Design review of a minibinder against a DUF4279 domain-containing protein

Target, a DUF4279 domain-containing protein from Caryophanon tenue: MRLESKLTTNAYLTFQSNSELNDFPLDSVTNKLQIEPNCAYKKGDVLKEPHLRPFTAWEYHTETQSNWDVNDVLQPLVTTFQNKVTAINELKAEYDLSVRIYLVVSIINGETPGLCIYSDVAHFISAINADLDIDMWIDPFVLQEE

Starting design, an 84-residue minibinder: MIKHKITLTFEKNGKTVKGIIIGDKPYVYVKDDKELAEEIKEDFAEVIEENDTPIEIGQEAARVVYDYYGYELISNSIELVEVN

The two are predicted to dock like this:
């Protein structure tokens, strides 16, 4: 039996507080950047009873892609935020925030891709002093020839 | 019998959570915090019931631990294991 190969990638940029309060004004980030988050939540928001959000986060997620080139999910972050570098760094200083970029790669029944981060992506990440956190998920299987 | 074994390691401020899911059975270990371990184990049981594939289960389990408790996933593995 042959299982269908599947590879998906997605990425997101997130602002989070460095303080022990784990909180900051979400609207201040949105208003300063003039960019709406597509995922945001406040510390103390009810998730699913009895669970509350332990921290505030402002997130911008790219569309999931089904190809190996991770830049297809990272480049849209650059396009969206490259003209906001100064504003991002001002927000980080004003509210004591960190910015992190997550890259998620999920592989079922397939080869592991090479990871090439384009220079303009790396330059952007450096300009906002962000970590790039890569989360790889690999589900192994047994291939059978027909 | 062959089953998937999902192993997840999380960290928050130097404190570690380890989760293992073999087939439909969750196991959670938290040093010196059995109450948290039981809470996460119950959350994993719900994740297992609501999701179909090992990757979906692993990703949702990781999301739950992050979203509910603030622990960041630092490693994962998904393996095939033989269970007697």
């Amino acid at each position: 039996m042959r299982l269908e190969s599947k590879l998906t990638t997605n990425a997101y940029l997130t602002f989070q507080s460095n303080s022990e309060l784990n909180d900051f004004p979400l609207d201040s980030v949105t208003n300063k950047l003039q960019i709406e988050p597509n995922c945001a939540y406040k510390k103390g928001d009810v998730l699913k009873e009895p669970h509350l959000r332990p921290f505030t986060a402002w997130e911008y997620h790219t569309e999931t892609q089904s190809n190996w080139d991770v830049n297809d999910v990272l480049q849209p972050l650059v396009t969206t935020f490259q003209n906001k570098v100064t504003a991002i760094n001002e927000l980080k200083a004003e509210y004591d925030l960190s910015v992190r970029i997550y890259l998620v790669v999920s592989i079922i029944n397939g080869e592991t891709p090479g990871l090439c981060i384009y220079s303009d992506v790396a330059h952007f990440i450096s300009a906002i002093n962000a970590d790039l956190d890569i989360d790889m998920w690999i589900d192994p299987f047994v291939l059978q020839e027909e | 019998m062959i089953k998937h074994k999902i192993t997840l390691t999380f960290e928050k401020n130097g404190k570690t959570v380890k989760g293992i899911i073999i087939g439909d059975k969750p196991y959670v270990y938290v040093k010196d915090d059995k109450e948290l371990a039981e809470e996460i184990k119950e959350d994993f049981a719900e994740v297992i019931e609501e999701n179909d594939t090992p990757i979906e289960i692993g990703q949702e389990a990781a999301r739950v631990v992050y979203d509910y408790y603030g622990y960041e996933l630092i490693s994962n593995s998904i393996e095939l294991v033989e269970v007697n």

The site spans several of the target's beta strands and the loops beside them. On the strands, target W137 is surrounded by binder residues including L8, Q59, A62, L73 and N76, while target R100 and D133 form a charged patch opposite the binder's strand 4. A target loop running from L47 to F55 meets the binder's helices 1 and 2.

All structures and binding outcomes here are computed predictions, and none comes from an experiment. Each variant makes one mutation in the parent, meaning the best design so far, and is compared with it.

1. D43S, in helix 1, is predicted to bind about as tightly as the starting design. The aspartate forms a hydrogen bond with target H51, whereas the shorter serine only grazes that residue. The bond therefore seems to contribute little, and the parent stays as it is.

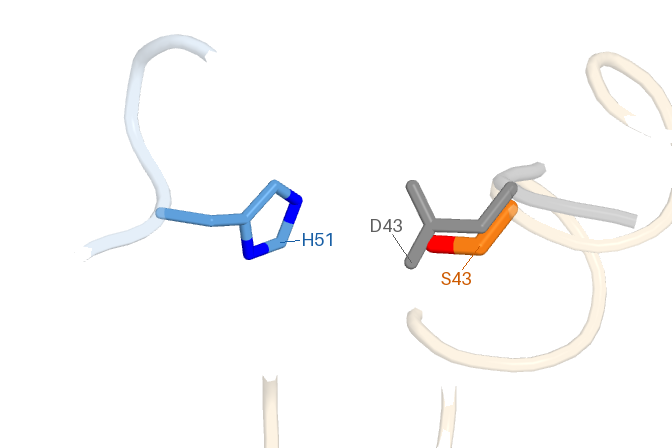
D43S beside target H51, with the old side chain in gray, the new one in orange and the target in blue. Only one of the repeated predictions is pictured each time, with dashes for its possible hydrogen bonds; a bond that most other predictions lack is treated as absent in the text.

2. Y69H, in helix 2, leaves predicted binding essentially unchanged. The tyrosine rests against target H51, and the smaller histidine makes only glancing contact with target H51 and P54. Close packing from this position appears dispensable. The mutation is not carried forward.

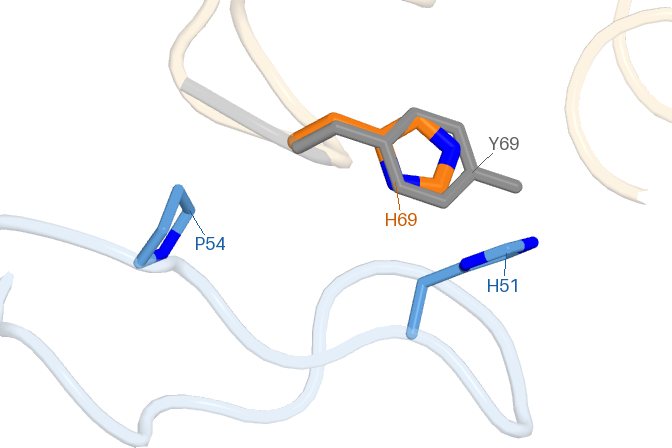
Y69H with target H51 and P54.

3. With I78T, in strand 4, the design is predicted to bind much as before. Isoleucine lies against target D139 and P140, while threonine just brushes these and target I138. Binder I55 also loses its contact with target S106. Threonine is beta-branched like isoleucine and suits a strand, which may help explain why the thinner packing is tolerated. The parent keeps I78.

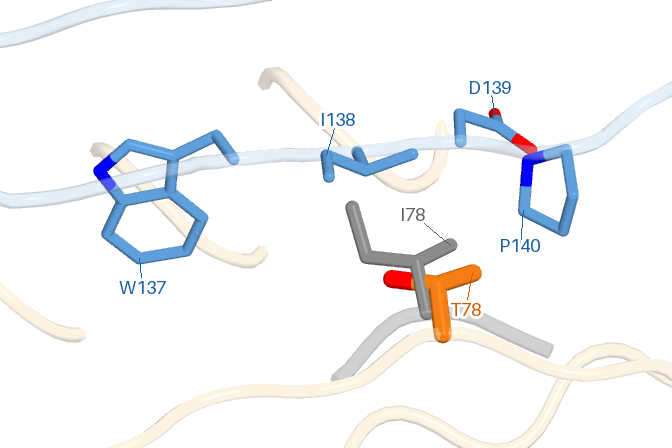
I78T alongside target W137, I138, D139 and P140.

4. E72R, in strand 4, is predicted to bind more tightly, and this variant becomes the parent. Glutamate forms a salt bridge with target R100 but sits near the like charge of target D133. Arginine reverses the arrangement, pairing with D133 and lying against R100 despite their shared positive charge. Since each residue has both an attraction and a repulsion, the gain plausibly comes from geometry: arginine has a longer reach and more surface for packing. Elsewhere, binder K12 gains a salt bridge with target E20, binder Y68 meets target K48, and binder L80 meets target F141, while binder I78 loses target P140. These shifts may also contribute.

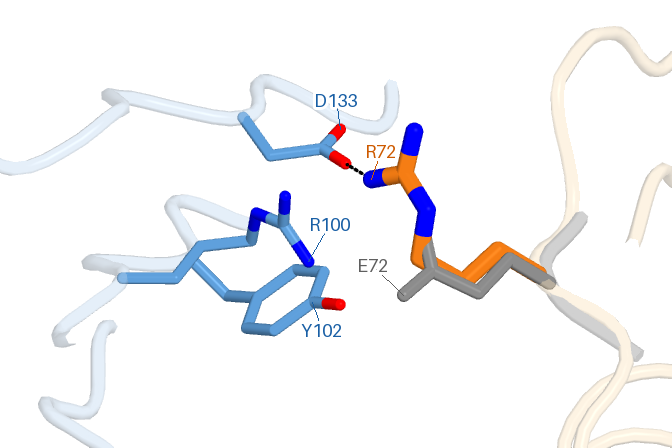
E72R among target R100, Y102 and D133.

5. Y68P, in helix 2, is predicted to bind far more weakly than the new parent. Tyrosine sits against target L47, K48 and H51, and proline keeps L47 and H51 only. The effects spread: the salt bridge from binder K12 to target E20 goes, as does the packing of binder R72 on target R100 and binder L80 on target F141, although some other contacts form. Proline lacks the backbone NH used in helical hydrogen bonding, so a likely cause is distortion of this interface helix, added to the loss of the aromatic ring. The variant is dropped.

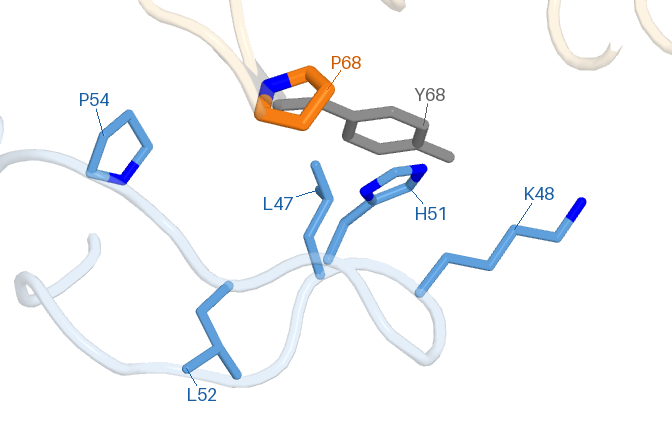
Y68P facing target L47, K48, H51, L52 and P54.

6. V65M, also in helix 2, makes no appreciable difference to predicted binding. Neither valine nor the longer methionine holds a lasting contact with the target, so the extra length adds nothing evident to the interface. V65 stays.

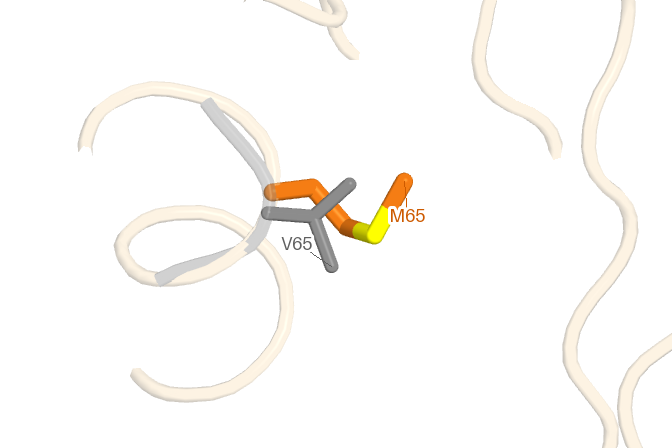
V65M, with no target residue near enough to be drawn.

7. The helix 2 mutation I55M gives a design that is predicted to bind more tightly. Isoleucine contacts target S106, I108 and W137, and methionine keeps all of these while also reaching target D139. Its unbranched, flexible chain can probably follow this stretch of strand surface more closely, and methionine generally suits a helix better than a beta-branched residue does. This variant becomes the parent, now carrying E72R and I55M.

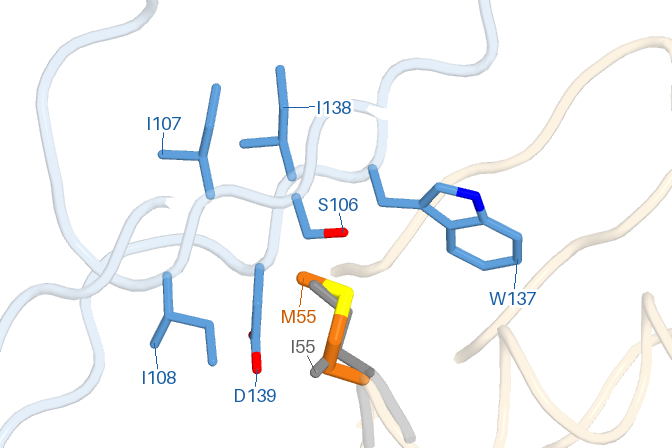
I55M with target S106, I108, W137, D139 and their neighbors.

8. Y66F, in helix 2, is predicted to bind more weakly. The tyrosine forms a hydrogen bond with target Q16 and leans on target F55. Phenylalanine preserves the ring contact but has no hydroxyl to offer Q16. Because the side chains differ only in that group, the result points to the hydrogen bond as a useful part of the modelled interface. The parent retains Y66.

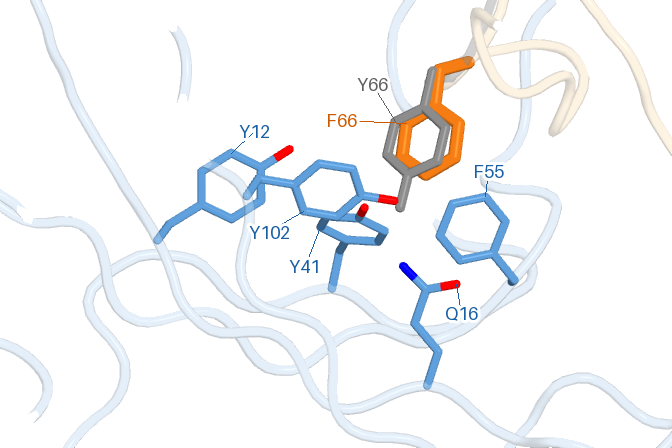
Y66F amid target Y12, Q16, Y41, F55 and Y102.

9. L73K, in strand 4, weakens predicted binding and is set aside. Leucine lies against target W137. Lysine keeps that contact and adds a salt bridge with target D135, but the neighboring binder R72 loses a contact it makes with target Y102 in the parent. The new charge pair may not repay the cost of drawing lysine out of water, replacing a compact hydrophobic group and disturbing R72.

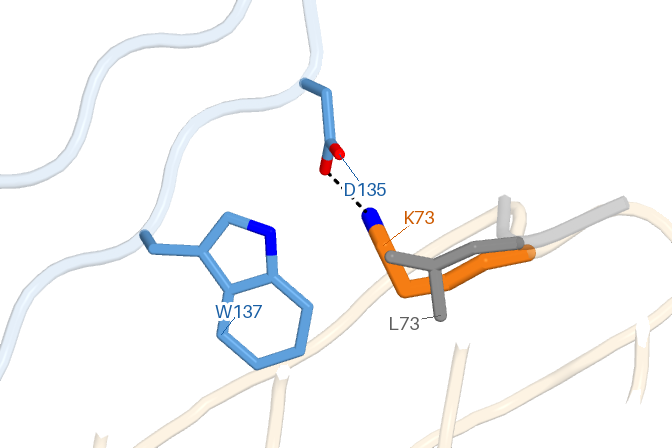
L73K next to target D135 and W137.

10. For D43P, in helix 1, predicted binding is level with the parent's. Proline gives up the hydrogen bond to target H51 and scarcely reaches that residue. Binder Y69 also comes away from H51, while binder L80 picks up target L143. As with serine, the bond appears expendable, though the contacts do not explain why this helical position tolerates proline. The mutation is not adopted.

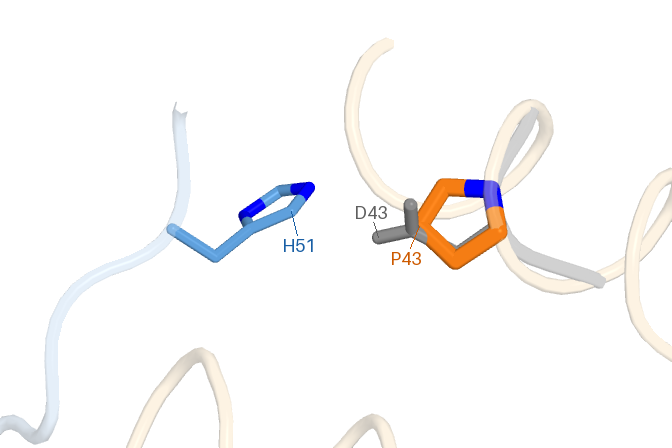
D43P near target H51.

11. With Y66K, the design is predicted to bind more weakly. In place of tyrosine's hydrogen bond to target Q16 and firm contact with target F55, the lysine on helix 2 merely skims target Y12, Y41, P54, F55, E59 and Y102. Binder R72 loses target Y102 as well. A slender, charged chain seems a poor substitute for a ring in these largely aromatic surroundings, and the parent is unchanged.

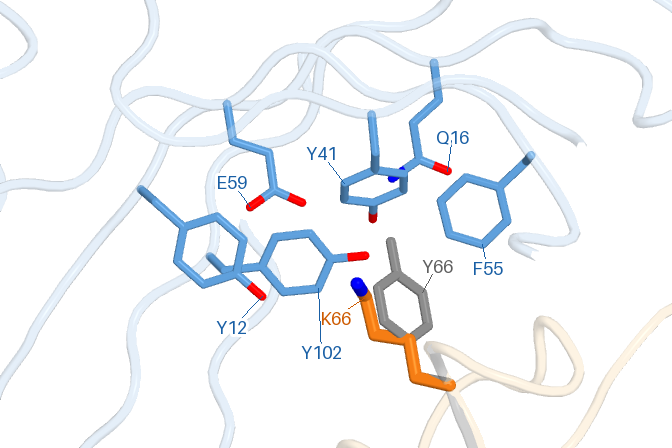
Y66K with target Y12, Q16, Y41, F55, E59 and Y102.

12. Y66R, at the same position, is also predicted to bind more weakly. Arginine finds a hydrogen bond to target Y12 but gives up tyrosine's contacts with target Q16 and F55. The links from binder K12 to target E20 and from binder R72 to target Y102 are lost too. Taken with the phenylalanine and lysine results, this suggests that the site favors a ring and a well-placed hydroxyl together. Y66 remains.

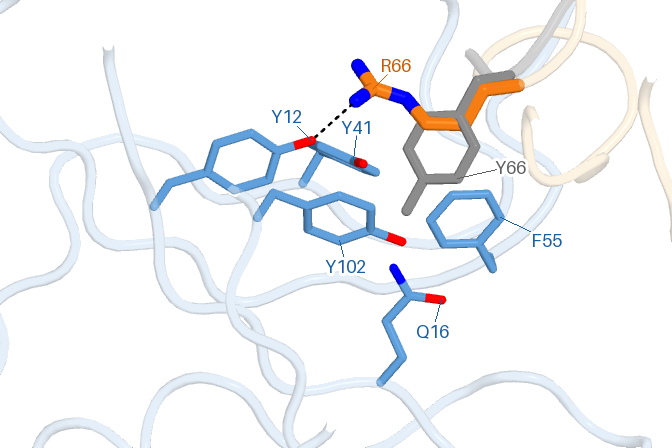
Y66R surrounded by target Y12, Q16, Y41, F55 and Y102.

13. I78R, in strand 4, is predicted to bind about as well as the parent. Isoleucine here touches target I138, D139 and P140, whereas arginine lies along target W137 and D139 and forms a salt bridge with the latter. Binder L73 gains contact with target D135, but binder K12 parts from target E20 and binder Y69 from target H51. Gains and losses may cancel, or, given the threonine result, the position may simply be permissive. I78 is kept.

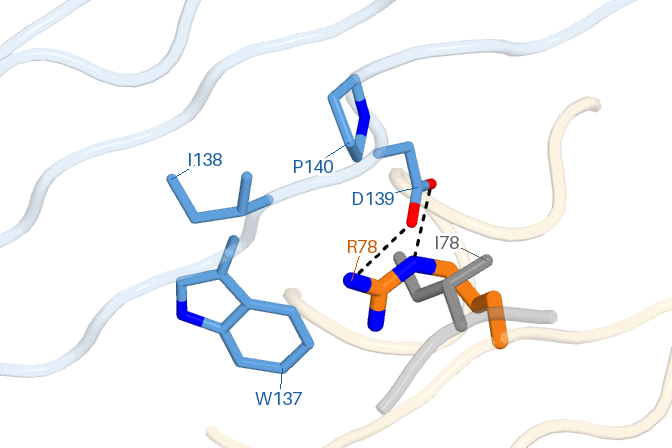
I78R beside target W137, I138, D139 and P140.

14. Predicted binding holds steady with E38L, in helix 1. Neither glutamate nor leucine engages the target in any sustained way, which probably explains why exchanging a charge for a hydrophobic group has so little effect. The mutation is left out.

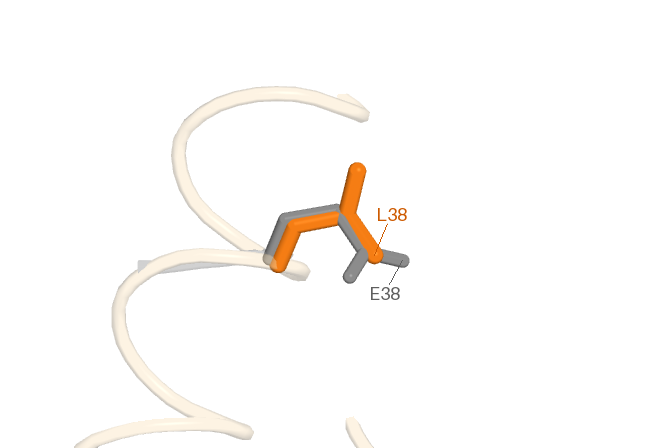
E38L, with no target residue close enough to show.

15. D67E, in helix 2, is predicted to bind neither more tightly nor more weakly to any clear degree. Both acids form a salt bridge with target R53, whose long side chain can presumably accommodate the extra methylene. The parent keeps D67. Because the charge is preserved, this variant does not reveal how much the bridge is worth.

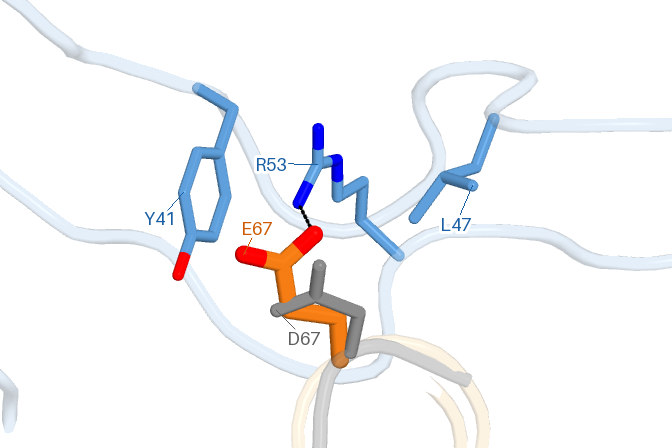
D67E with target Y41, L47 and R53.

16. Y68F, in helix 2, roughly matches the parent in predicted binding and is not taken forward. In this parent the tyrosine rests on target L47 and H51, and phenylalanine covers both along with target K48. The ring appears sufficient here, in contrast to binder position 66, where the hydroxyl has a target partner and its removal carries a cost.

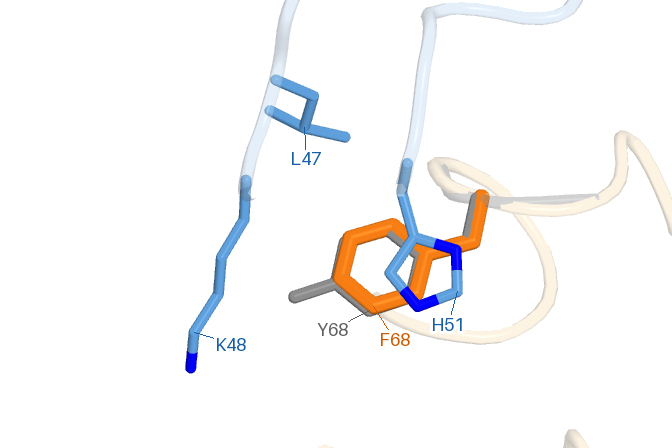
Y68F against target L47, K48 and H51.

17. The M55F variant, changed in helix 2, is predicted to bind more weakly. Phenylalanine meets the same target residues as methionine, namely S106, I108, W137 and D139, so the direct contacts do not explain the decline. Elsewhere, binder I78 loses target D139 and binder K12 loses its salt bridge with target E20. One possibility is that the rigid ring, like branched isoleucine, conforms to this surface less well than a flexible chain. M55 is retained.

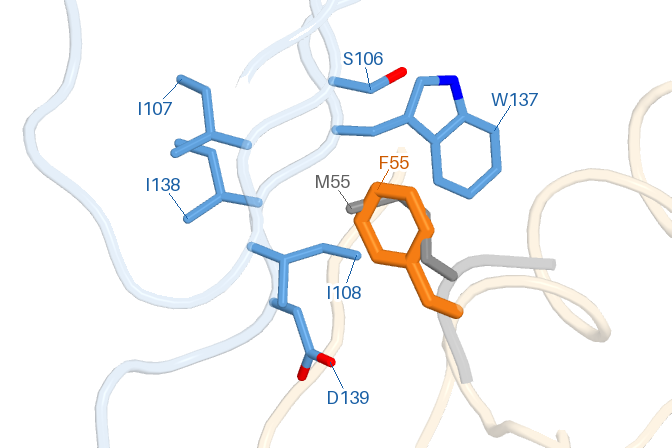
Binder mutation M55F with target S106, I108, W137, D139 and adjacent residues.

18. L73Y, in strand 4, is predicted to bind more weakly than the parent and is discarded. Tyrosine maintains leucine's contact with target W137 and extends to target D135, and binder M55 gains target I138. Binder R72, however, loses target Y102, just as it does with L73K. Both replacements are longer and more polar than leucine, and they may unsettle the neighboring arginine by more than their added contacts are worth.

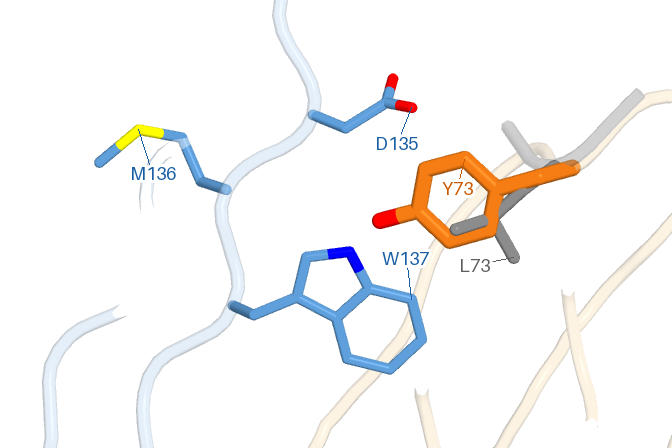
L73Y alongside target D135, M136 and W137.

The best design is variant 7, which carries E72R and I55M and is predicted to bind far more tightly than the starting design, with a confidently modelled interface.

Final sequence: MIKHKITLTFEKNGKTVKGIIIGDKPYVYVKDDKELAEEIKEDFAEVIEENDTPMEIGQEAARVVYDYYGYRLISNSIELVEVN

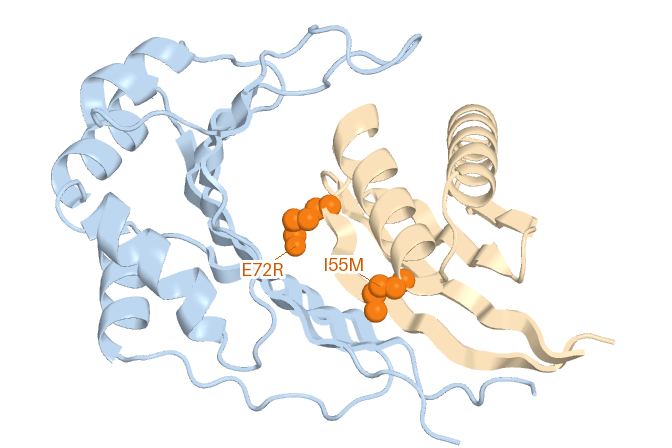
The whole final complex, with the target in pale blue, the binder in pale orange and the side chains that differ from the start as orange spheres.

The predictions favor a binder whose helix 2 and strand 4 close around target W137. In the final design, binder L8, M55, Q59, A62, L73 and N76 all touch it. Binder Q59 also forms a hydrogen bond with target S106, and binder N76 with the backbone of target M136, although no variant tests these bonds. Among the side chains tried, binder position 55 does best with flexible methionine and position 73 with compact, hydrophobic leucine. Position 66 favors tyrosine, with its ring on target F55 and its hydroxyl at target Q16. Position 72 favors arginine, which pairs with target D133 and rests against target Y102, even with target R100 nearby.

The predictions are more relaxed about binder positions 38, 43, 65, 69 and 78, and they accept either acid at 67 and either tyrosine or phenylalanine at 68. They argue most strongly against proline at binder position 68, and also against phenylalanine at 55, the loss of the hydroxyl or the whole ring at 66, and longer, more polar residues at 73, even when these add a contact or a salt bridge.